Student: An aspartate in one of the target's helices sits where both chains of the starting antibody Fv converge. The target is a DUF952 domain-containing protein from Alphaproteobacteria: MKVHCNVVYRVFKKEEFEEFKNKELFSGNTLDKESGFIHLSTKKQIFGTITKYYLEEKDLKVVKFNTSDLKHKLKWEKSRDEDFFPHFYGILRFDWITEIL

The starting Fv is: VH: QVHLVQSGSELKKPGASVKVSCKASGYTFTDDEMKWVRQAPGQGLEWMGWIDTDTGEPAYAQGFTGRFVFSLDTSVDTAFLEISSLKTEDTGIYYCATGPSGDDDDSSSFRYPLAVWGRGTLVTVSS VL: QSVLTQPPSASGTPGQSVNISCSGSSSNIGLFSVYWYQQLPGTAPKLLIYRSDFRRSGVPDRFSGSKSDTSASLAISGLRSEDEADYYCATKDLETQQLLFGGGTKLTVL

Here is the predicted structure of the unmutated complex.
């Protein structure tokens, strides 16, 4: 089943975001590397992602990307709650950012 | 080696149209966007926008959302800039540019470090 | 409208150093890398600096870039007559999602 979204989001810890900004490339955190892809979210999935994985974190950066920049390396795969989640099989580029919430 | 070869200079009258070509070689054409930059006589560089060579979707800078059209022919790895209803103020050099260089792997990985430029196409609009 | 501001001209004598400034805002230089281009008379622009302070392969080490807050600078040490050119900064603007060029700086080597 194909999901029709024009945008996806990534929740960053403050330190992760600053490293991404400095290096301009992001290959994933520990969980992403263990999974083999970068975990992303739809807008509706952001709250659930924060409450499940980042509940005690302060100064999170929520960053928006266009799906057109991620192209065929963006896959929509079934995960928790029977929802499809956007998984990116590549390296994110800082100059792909369209918004910082 | 990455090359961008642009079509020759054009002399047009106001109201006419022009189509500038930019043929790419030395890399996979659909791996990077094609960017367009204008330079009016004696002026600085002016960003026009880009076209996604994979999807054909253009993105125009403000001021270029009307008479300017980016297009592609991916069968011959060529990007086009078409300007309709030409005005004398459209006179200038039109460059195509892309990220891949073949010579510098860091600069070729990003959208905006225009690593390779065409030589430019002079478009002169005169009555 | 978002603007990158450069001095319209700069000058120096052979062997001296010069700095060319580029001023922007938190939505462009404050977020994204700065690129520097050299345009020799009658030629297409050439990328000198990417990621604000990295020299492209083949660019002499007397060219260096730096960035602080919402400003960037191109430094040229040991000036030579062949450095006489127009220099442009550029960066992405978050609001427009497009590249911005500075107005350019004409460098004269006297």
């Amino acid at each position: 089943m194909k999901v029709h979204c024009n945008v996806v989001y990534r929740v960053f810890k403050k330190e992760e975001f600053e490293e991404f900004k400095n290096k301009e490339l992001f290959s994933g955190n520990t969980l992403d590397k263990e999974s083999g892809f970068i975990h992303l979210s739809t807008k509706k999935q952001i709250f659930g992602t924060i409450t499940k994985y980042y509940l005690e974190e302060k100064d999170l950066k929520v960053v928006k990307f266009n799906t057109s920049d991620l192209k065929h390396k963006l896959k929509w795969e079934k995960s928790r709650d029977e929802d499809f989640f956007p998984h990116f099989y590549g390296i994110l580029r800082f100059d792909w950012i369209t918004e910082i919430l | 080696q990455v090359h961008l070869v642009q079509s020759g200079s054009e002399l047009k009258k106001p109201g006419a149209s022009v189509k500038v070509s930019c043929k790419a070689s030395g890399y996979t054409f659909t791996d990077d966007e094609m960017k367009w930059v204008r330079q009016a006589p004696g002026q600085g560089l002016e960003w026009m926008g880009w076209i996604d060579t994979d999807t054909g979707e253009p993105a125009y800078a403000q001021g270029f959302t009307g008479r300017f059209v980016f297009s592609l022919d991916t069968s011959v790895d060529t990007a086009f800039l078409e300007i309709s209803s030409l005005k004398t103020e459209d006179t200038g050099i039109y460059y195509c540019a892309t990220g891949p260089s073949g010579d510098d792997d860091d600069s070729s990985s990003f959208r905006y470090p225009l690593a390779v430029w065409g030589r430019g196409t002079l478009v002169t609009v005169s009555s | 409208q978002s603007v990158l501001t450069q001095p319209p001209s700069a000058s120096g004598t052979p062997g001296q150093s010069v700095n060319i400034s580029c001023s922007g805002s938190s939505s462009n230089i404050g977020l994204f890398s700065v690129y520097w281009y050299q345009q020799l008379p009658g030629t297409a622009p050439k990328l000198l600096i990417y990621r604000s302070d990295f020299r492209r392969s083949g660019v002499p080490d007397r060219f260096s870039g730096s960035k602080s807050d919402t400003s960037a600078s191109l430094a040229i040490s040991g000036l030579r007559s062949e450095d006489e050119a127009d220099y442009y900064c550029a960066t992405k603007d978050l609001e427009t999602q497009q590249l911005l060029f500075g107005g350019g700086t004409k460098l004269t080597v006297l």

Tutor: All structures and binding outcomes here come from computation rather than measurement. That aspartate is Asp95. HC and LC mark the antibody's heavy and light chains, numbered sequentially; residues without either label belong to the target.

Student: Does LC p.Arg51Phe weaken binding?

Tutor: Yes, predicted binding falls sharply. In CDR-L2, LC Arg51 hydrogen-bonds to the backbone of Asn22 and Lys23. A phenylalanine side chain cannot donate such bonds, which may be why the mutant finds no reliable pose.

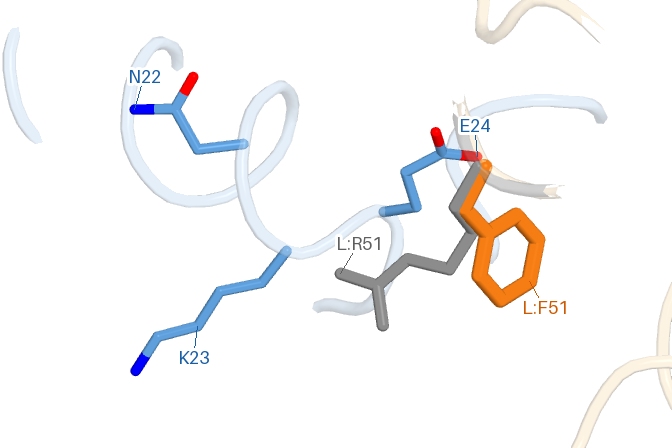
LC p.Arg51Phe near Asn22, Lys23 and Glu24, with the old side chain gray, the new one orange and target residues blue. Only one of the repeated predictions is pictured each time, with dashes for its possible hydrogen bonds; the text follows the consensus of the predictions, so the two can differ.

Student: How would you categorise LC p.Gln98Ser?

Tutor: As affinity-enhancing, in the prediction. Neither side chain holds a steady target contact from this CDR-L3 position, so contacts leave the gain unexplained. This mutant becomes the parent sequence.

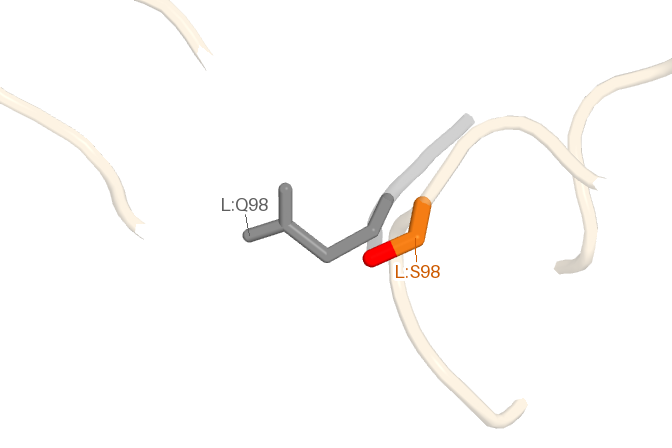
LC p.Gln98Ser, with no target residue close enough to draw.

Student: Does HC p.Asp106Ser compromise recognition of the target?

Tutor: No, predicted recognition is about the same. The CDR-H3 aspartate only grazes Ile91 and Arg93, and serine just brushes Arg93, so the charge seems to contribute little. The parent sequence stays.

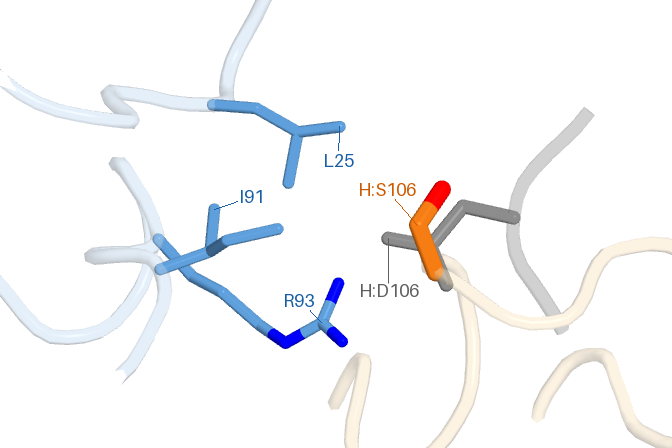
HC p.Asp106Ser with Leu25, Ile91 and Arg93.

Student: Does LC p.Arg51Met lose or gain affinity?

Tutor: It loses a great deal of predicted affinity. In the current parent sequence LC Arg51 rests against Glu24; with methionine, no dependable pose emerges. Both an aromatic and a flexible nonpolar replacement fare badly, suggesting that arginine's charge or hydrogen bonding matters beside this acidic residue.

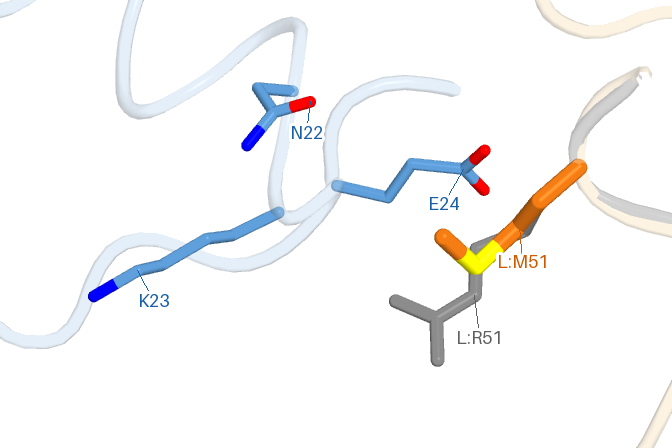
LC p.Arg51Met laid onto the earlier design's pose, with Asn22, Lys23 and Glu24.

Student: Does HC p.Arg111Ile improve or worsen binding?

Tutor: It greatly worsens modelled binding. From CDR-H3, HC Arg111 forms a salt bridge with Asp69 and a backbone hydrogen bond to Asp95. Isoleucine instead lies against Arg93, and the pose shifts. HC Tyr112 also loses its packing on Asp95, and LC Gln97 its hydrogen bond to the Thr98 backbone. The arginine probably helps position the whole interface.

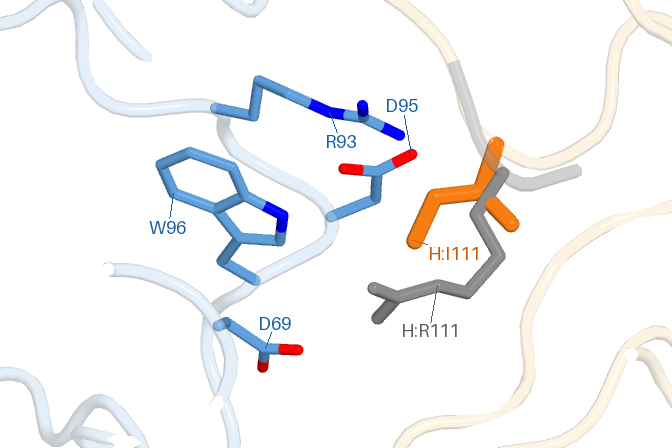
HC p.Arg111Ile with Asp69, Arg93, Asp95 and Trp96.

Student: Does HC p.Tyr112Phe weaken binding?

Tutor: No, predicted binding looks unaffected. Either ring packs against Asp95 from CDR-H3, so the hydroxyl appears dispensable. LC Lys92 gains packing on Asp95 too, without evident benefit, and the parent sequence keeps tyrosine.

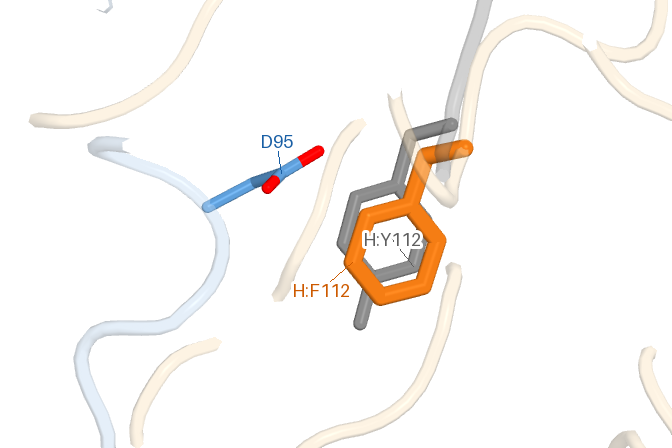
HC p.Tyr112Phe beside Asp95.

Student: Which category fits HC p.Asp32Tyr?

Tutor: Affinity-enhancing, as computed, and it joins the parent sequence. This CDR-H1 position has no lasting target contact before or after. An effect on loop shape or overall charge is possible, but the contacts offer no explanation.

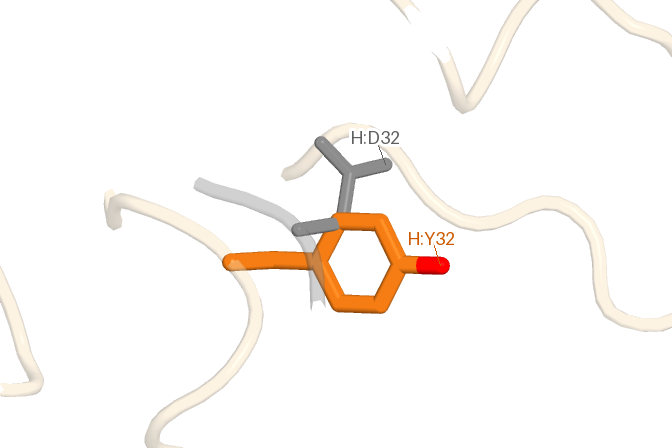
HC p.Asp32Tyr, with no target residue within drawing range.

Student: Do HC p.Asp54Glu and LC p.Phe32Ile together compromise recognition?

Tutor: Yes, predicted recognition is severely compromised, with no trustworthy pose. In the parent sequence, HC Asp54 in CDR-H2 forms a salt bridge with Lys71, and LC Phe32 in CDR-L1 lies against Phe94 and Asp95. Glutamate keeps the charge, whereas isoleucine gives up a broad aromatic face, but this mutant alone cannot separate their effects.

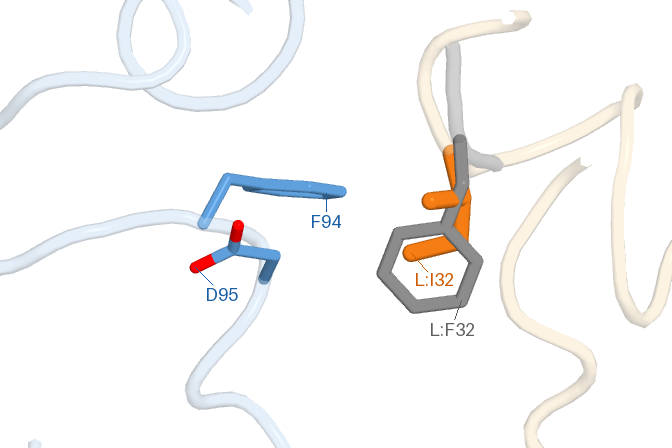
LC p.Phe32Ile with Phe94 and Asp95.

Student: Does HC p.Asp54Glu paired with LC p.Gln97Asn lose or gain affinity?

Tutor: It gains predicted affinity, and both replacements are carried forward. HC Glu54 preserves the salt bridge to Lys71. In CDR-L3, the shorter LC Asn97 still packs against Thr98 but lacks glutamine's hydrogen bond to that residue's backbone. Neither replacement can take sole credit. Since glutamate is tolerated here, LC Ile32 is the likelier cause of the previous loss.

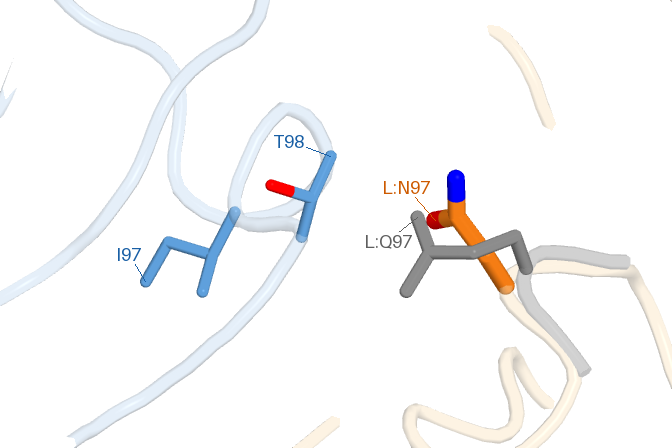
LC p.Gln97Asn with the target's Ile97 and Thr98.

Student: Is binding better or worse with LC p.Leu31Glu?

Tutor: Worse, according to the model. LC Leu31 in CDR-L1 packs against Ile100. Glutamate keeps that contact and adds a salt bridge to Lys21, yet the parent sequence remains ahead. Stripping water from a carboxylate beside a hydrophobic residue may cost more than the salt bridge returns.

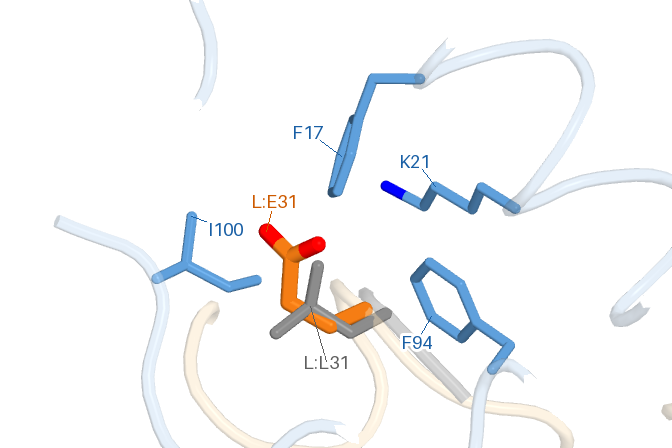
LC p.Leu31Glu with Phe17, Lys21, Phe94 and Ile100.

Student: Does LC p.Asn97Ile weaken binding?

Tutor: Yes, the predicted loss is large. Both side chains pack against Thr98, so the contacts do not account for it. Perhaps this part of CDR-L3 accommodates a polar amide better than a branched hydrocarbon.

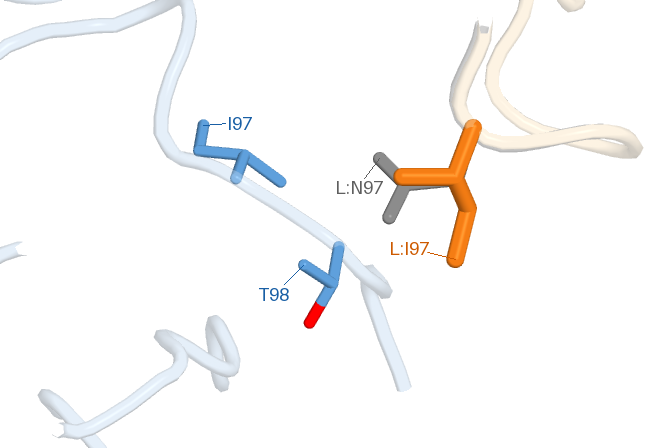
LC p.Asn97Ile with the target's Ile97 and Thr98.

Student: How would you categorise HC p.Ser109Thr?

Tutor: As affinity-neutral in the model, so serine stays. This CDR-H3 serine hydrogen-bonds to Arg93 through both backbone and side chain. Threonine retains only the backbone bond, suggesting that the side-chain bond adds little.

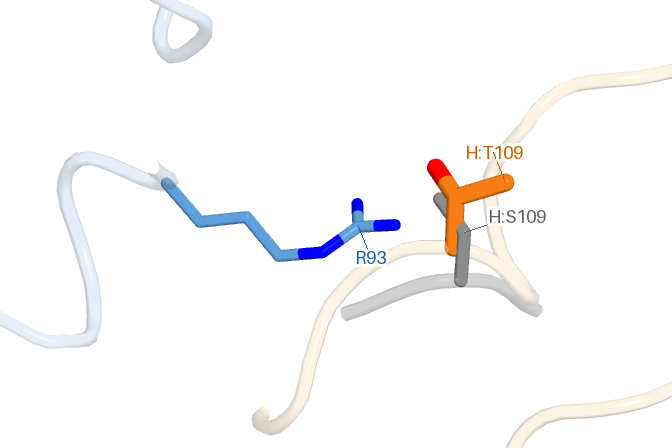
HC p.Ser109Thr beside Arg93.

Student: Does HC p.Asp31Glu compromise recognition?

Tutor: No, computed recognition is essentially unchanged. The replacement lengthens an acidic side chain in CDR-H1, and neither version steadily touches the target. It is not carried forward.

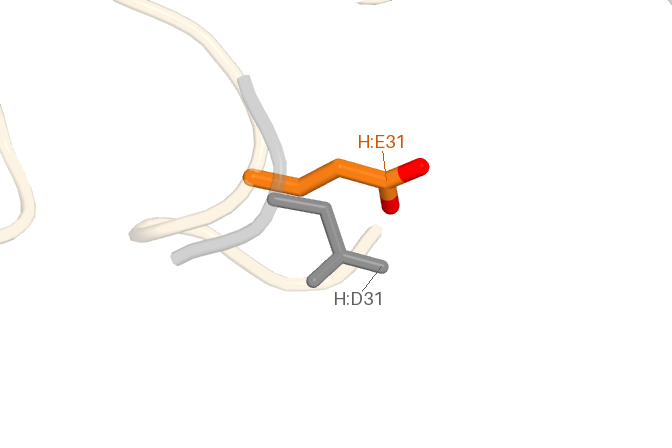
HC p.Asp31Glu, with no target residue near enough to show.

Student: Is affinity lost or gained with HC p.Ser109Ala plus LC p.Lys92Leu?

Tutor: Much of the predicted affinity is lost, and no convincing pose remains. In the parent sequence, HC Ser109 bonds to Arg93, while LC Lys92 in CDR-L3 hydrogen-bonds to the backbone of Asp95 and Ile97. Alanine could still make a backbone bond, as threonine does, but leucine has no amino group to replace lysine's. That points toward the lysine replacement, though neither is tested alone.

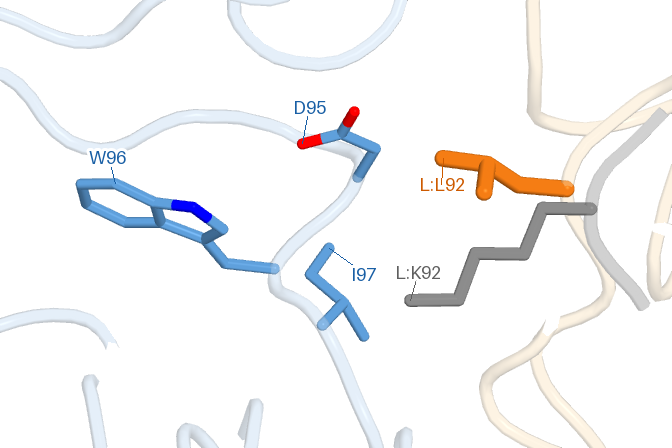
LC p.Lys92Leu laid onto the earlier design's pose, with Asp95, Trp96 and Ile97.

Student: Do HC p.Phe110Ser and HC p.Tyr112Met together improve or worsen binding?

Tutor: They worsen predicted binding drastically. HC Phe110 in CDR-H3 spreads across Glu24, Leu25, Arg93 and Asp95; serine offers only a hydrogen bond to Arg93. Methionine fails to maintain the tyrosine's contact with Asp95. HC Arg111 also loses its backbone bond to Asp95, although LC Phe32 gains packing there. Removing both rings probably leaves the loop poorly seated, but their individual shares are unknown.

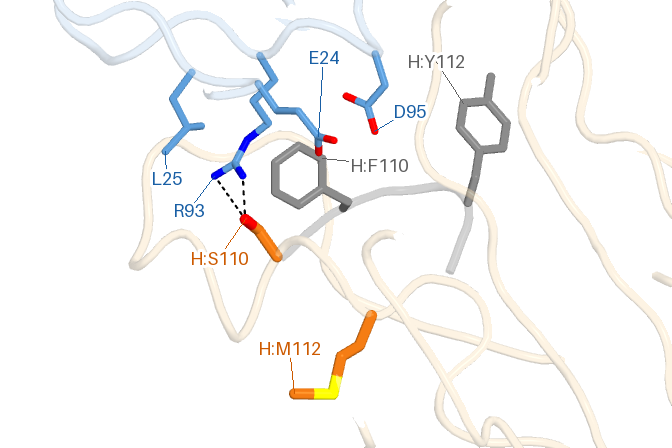
HC p.Phe110Ser and HC p.Tyr112Met with Glu24, Leu25, Arg93 and Asp95.

Student: Does LC p.Phe54Glu weaken binding?

Tutor: No, it strengthens predicted binding and enters the parent sequence. Neither residue makes a persistent target contact from this CDR-L2 position, so any benefit of swapping a ring for a charge is presumably indirect.

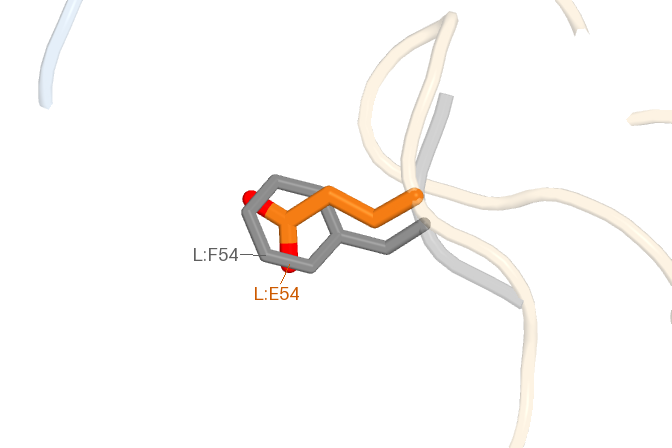
LC p.Phe54Glu, with no target residue close enough to appear.

Student: Which design is best overall?

Tutor: The one carrying HC p.Asp32Tyr, HC p.Asp54Glu, LC p.Phe54Glu, LC p.Gln97Asn and LC p.Gln98Ser. It is predicted to bind far better than the starting Fv, with a confidently modelled interface. Its sequence is: VH: QVHLVQSGSELKKPGASVKVSCKASGYTFTDYEMKWVRQAPGQGLEWMGWIDTETGEPAYAQGFTGRFVFSLDTSVDTAFLEISSLKTEDTGIYYCATGPSGDDDDSSSFRYPLAVWGRGTLVTVSS VL: QSVLTQPPSASGTPGQSVNISCSGSSSNIGLFSVYWYQQLPGTAPKLLIYRSDERRSGVPDRFSGSKSDTSASLAISGLRSEDEADYYCATKDLETNSLLFGGGTKLTVL

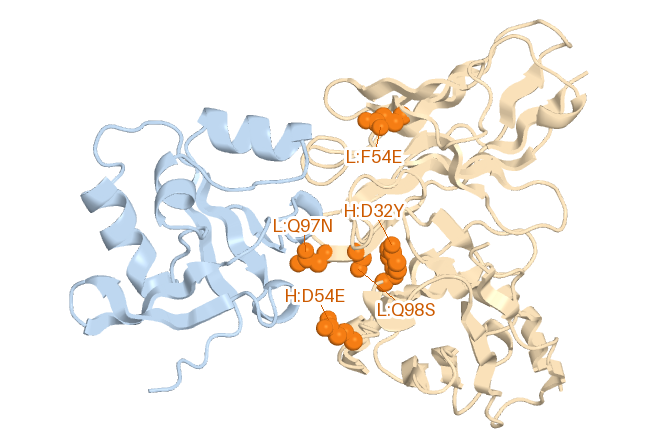
The whole final complex, target pale blue and binder pale orange, with side chains that differ from the start as orange spheres.

Student: What does this target want from a binder?

Tutor: The predictions favor complementary charges: HC Arg111 against Asp69, and the acidic HC Asp52 and HC Glu54 against Lys71. They favor hydrogen-bond donors for the target's backbone, particularly LC Lys92 at Asp95 and Ile97. Arginine is also preferred at LC 51, although it shows no steady contact in the final model.

Around these, they favor aromatic rings: HC Phe110 on Glu24 and Leu25, tyrosine or phenylalanine at HC 112 on Asp95, and LC Phe32 on Phe94. The evidence for LC Lys92 and for needing these rings comes from paired replacements, so it is less certain. Leucine suits LC 31 beside Ile100, and an amide suits LC 97 beside Thr98.

They disfavor nonpolar replacements for the two arginines, isoleucine at LC 97, and glutamate at LC 31, even with its extra salt bridge. With that core preserved, the predictions favor exploring nearby loop positions such as HC 32, LC 54 and LC 98, where modelled binding improves without steady contact with the target.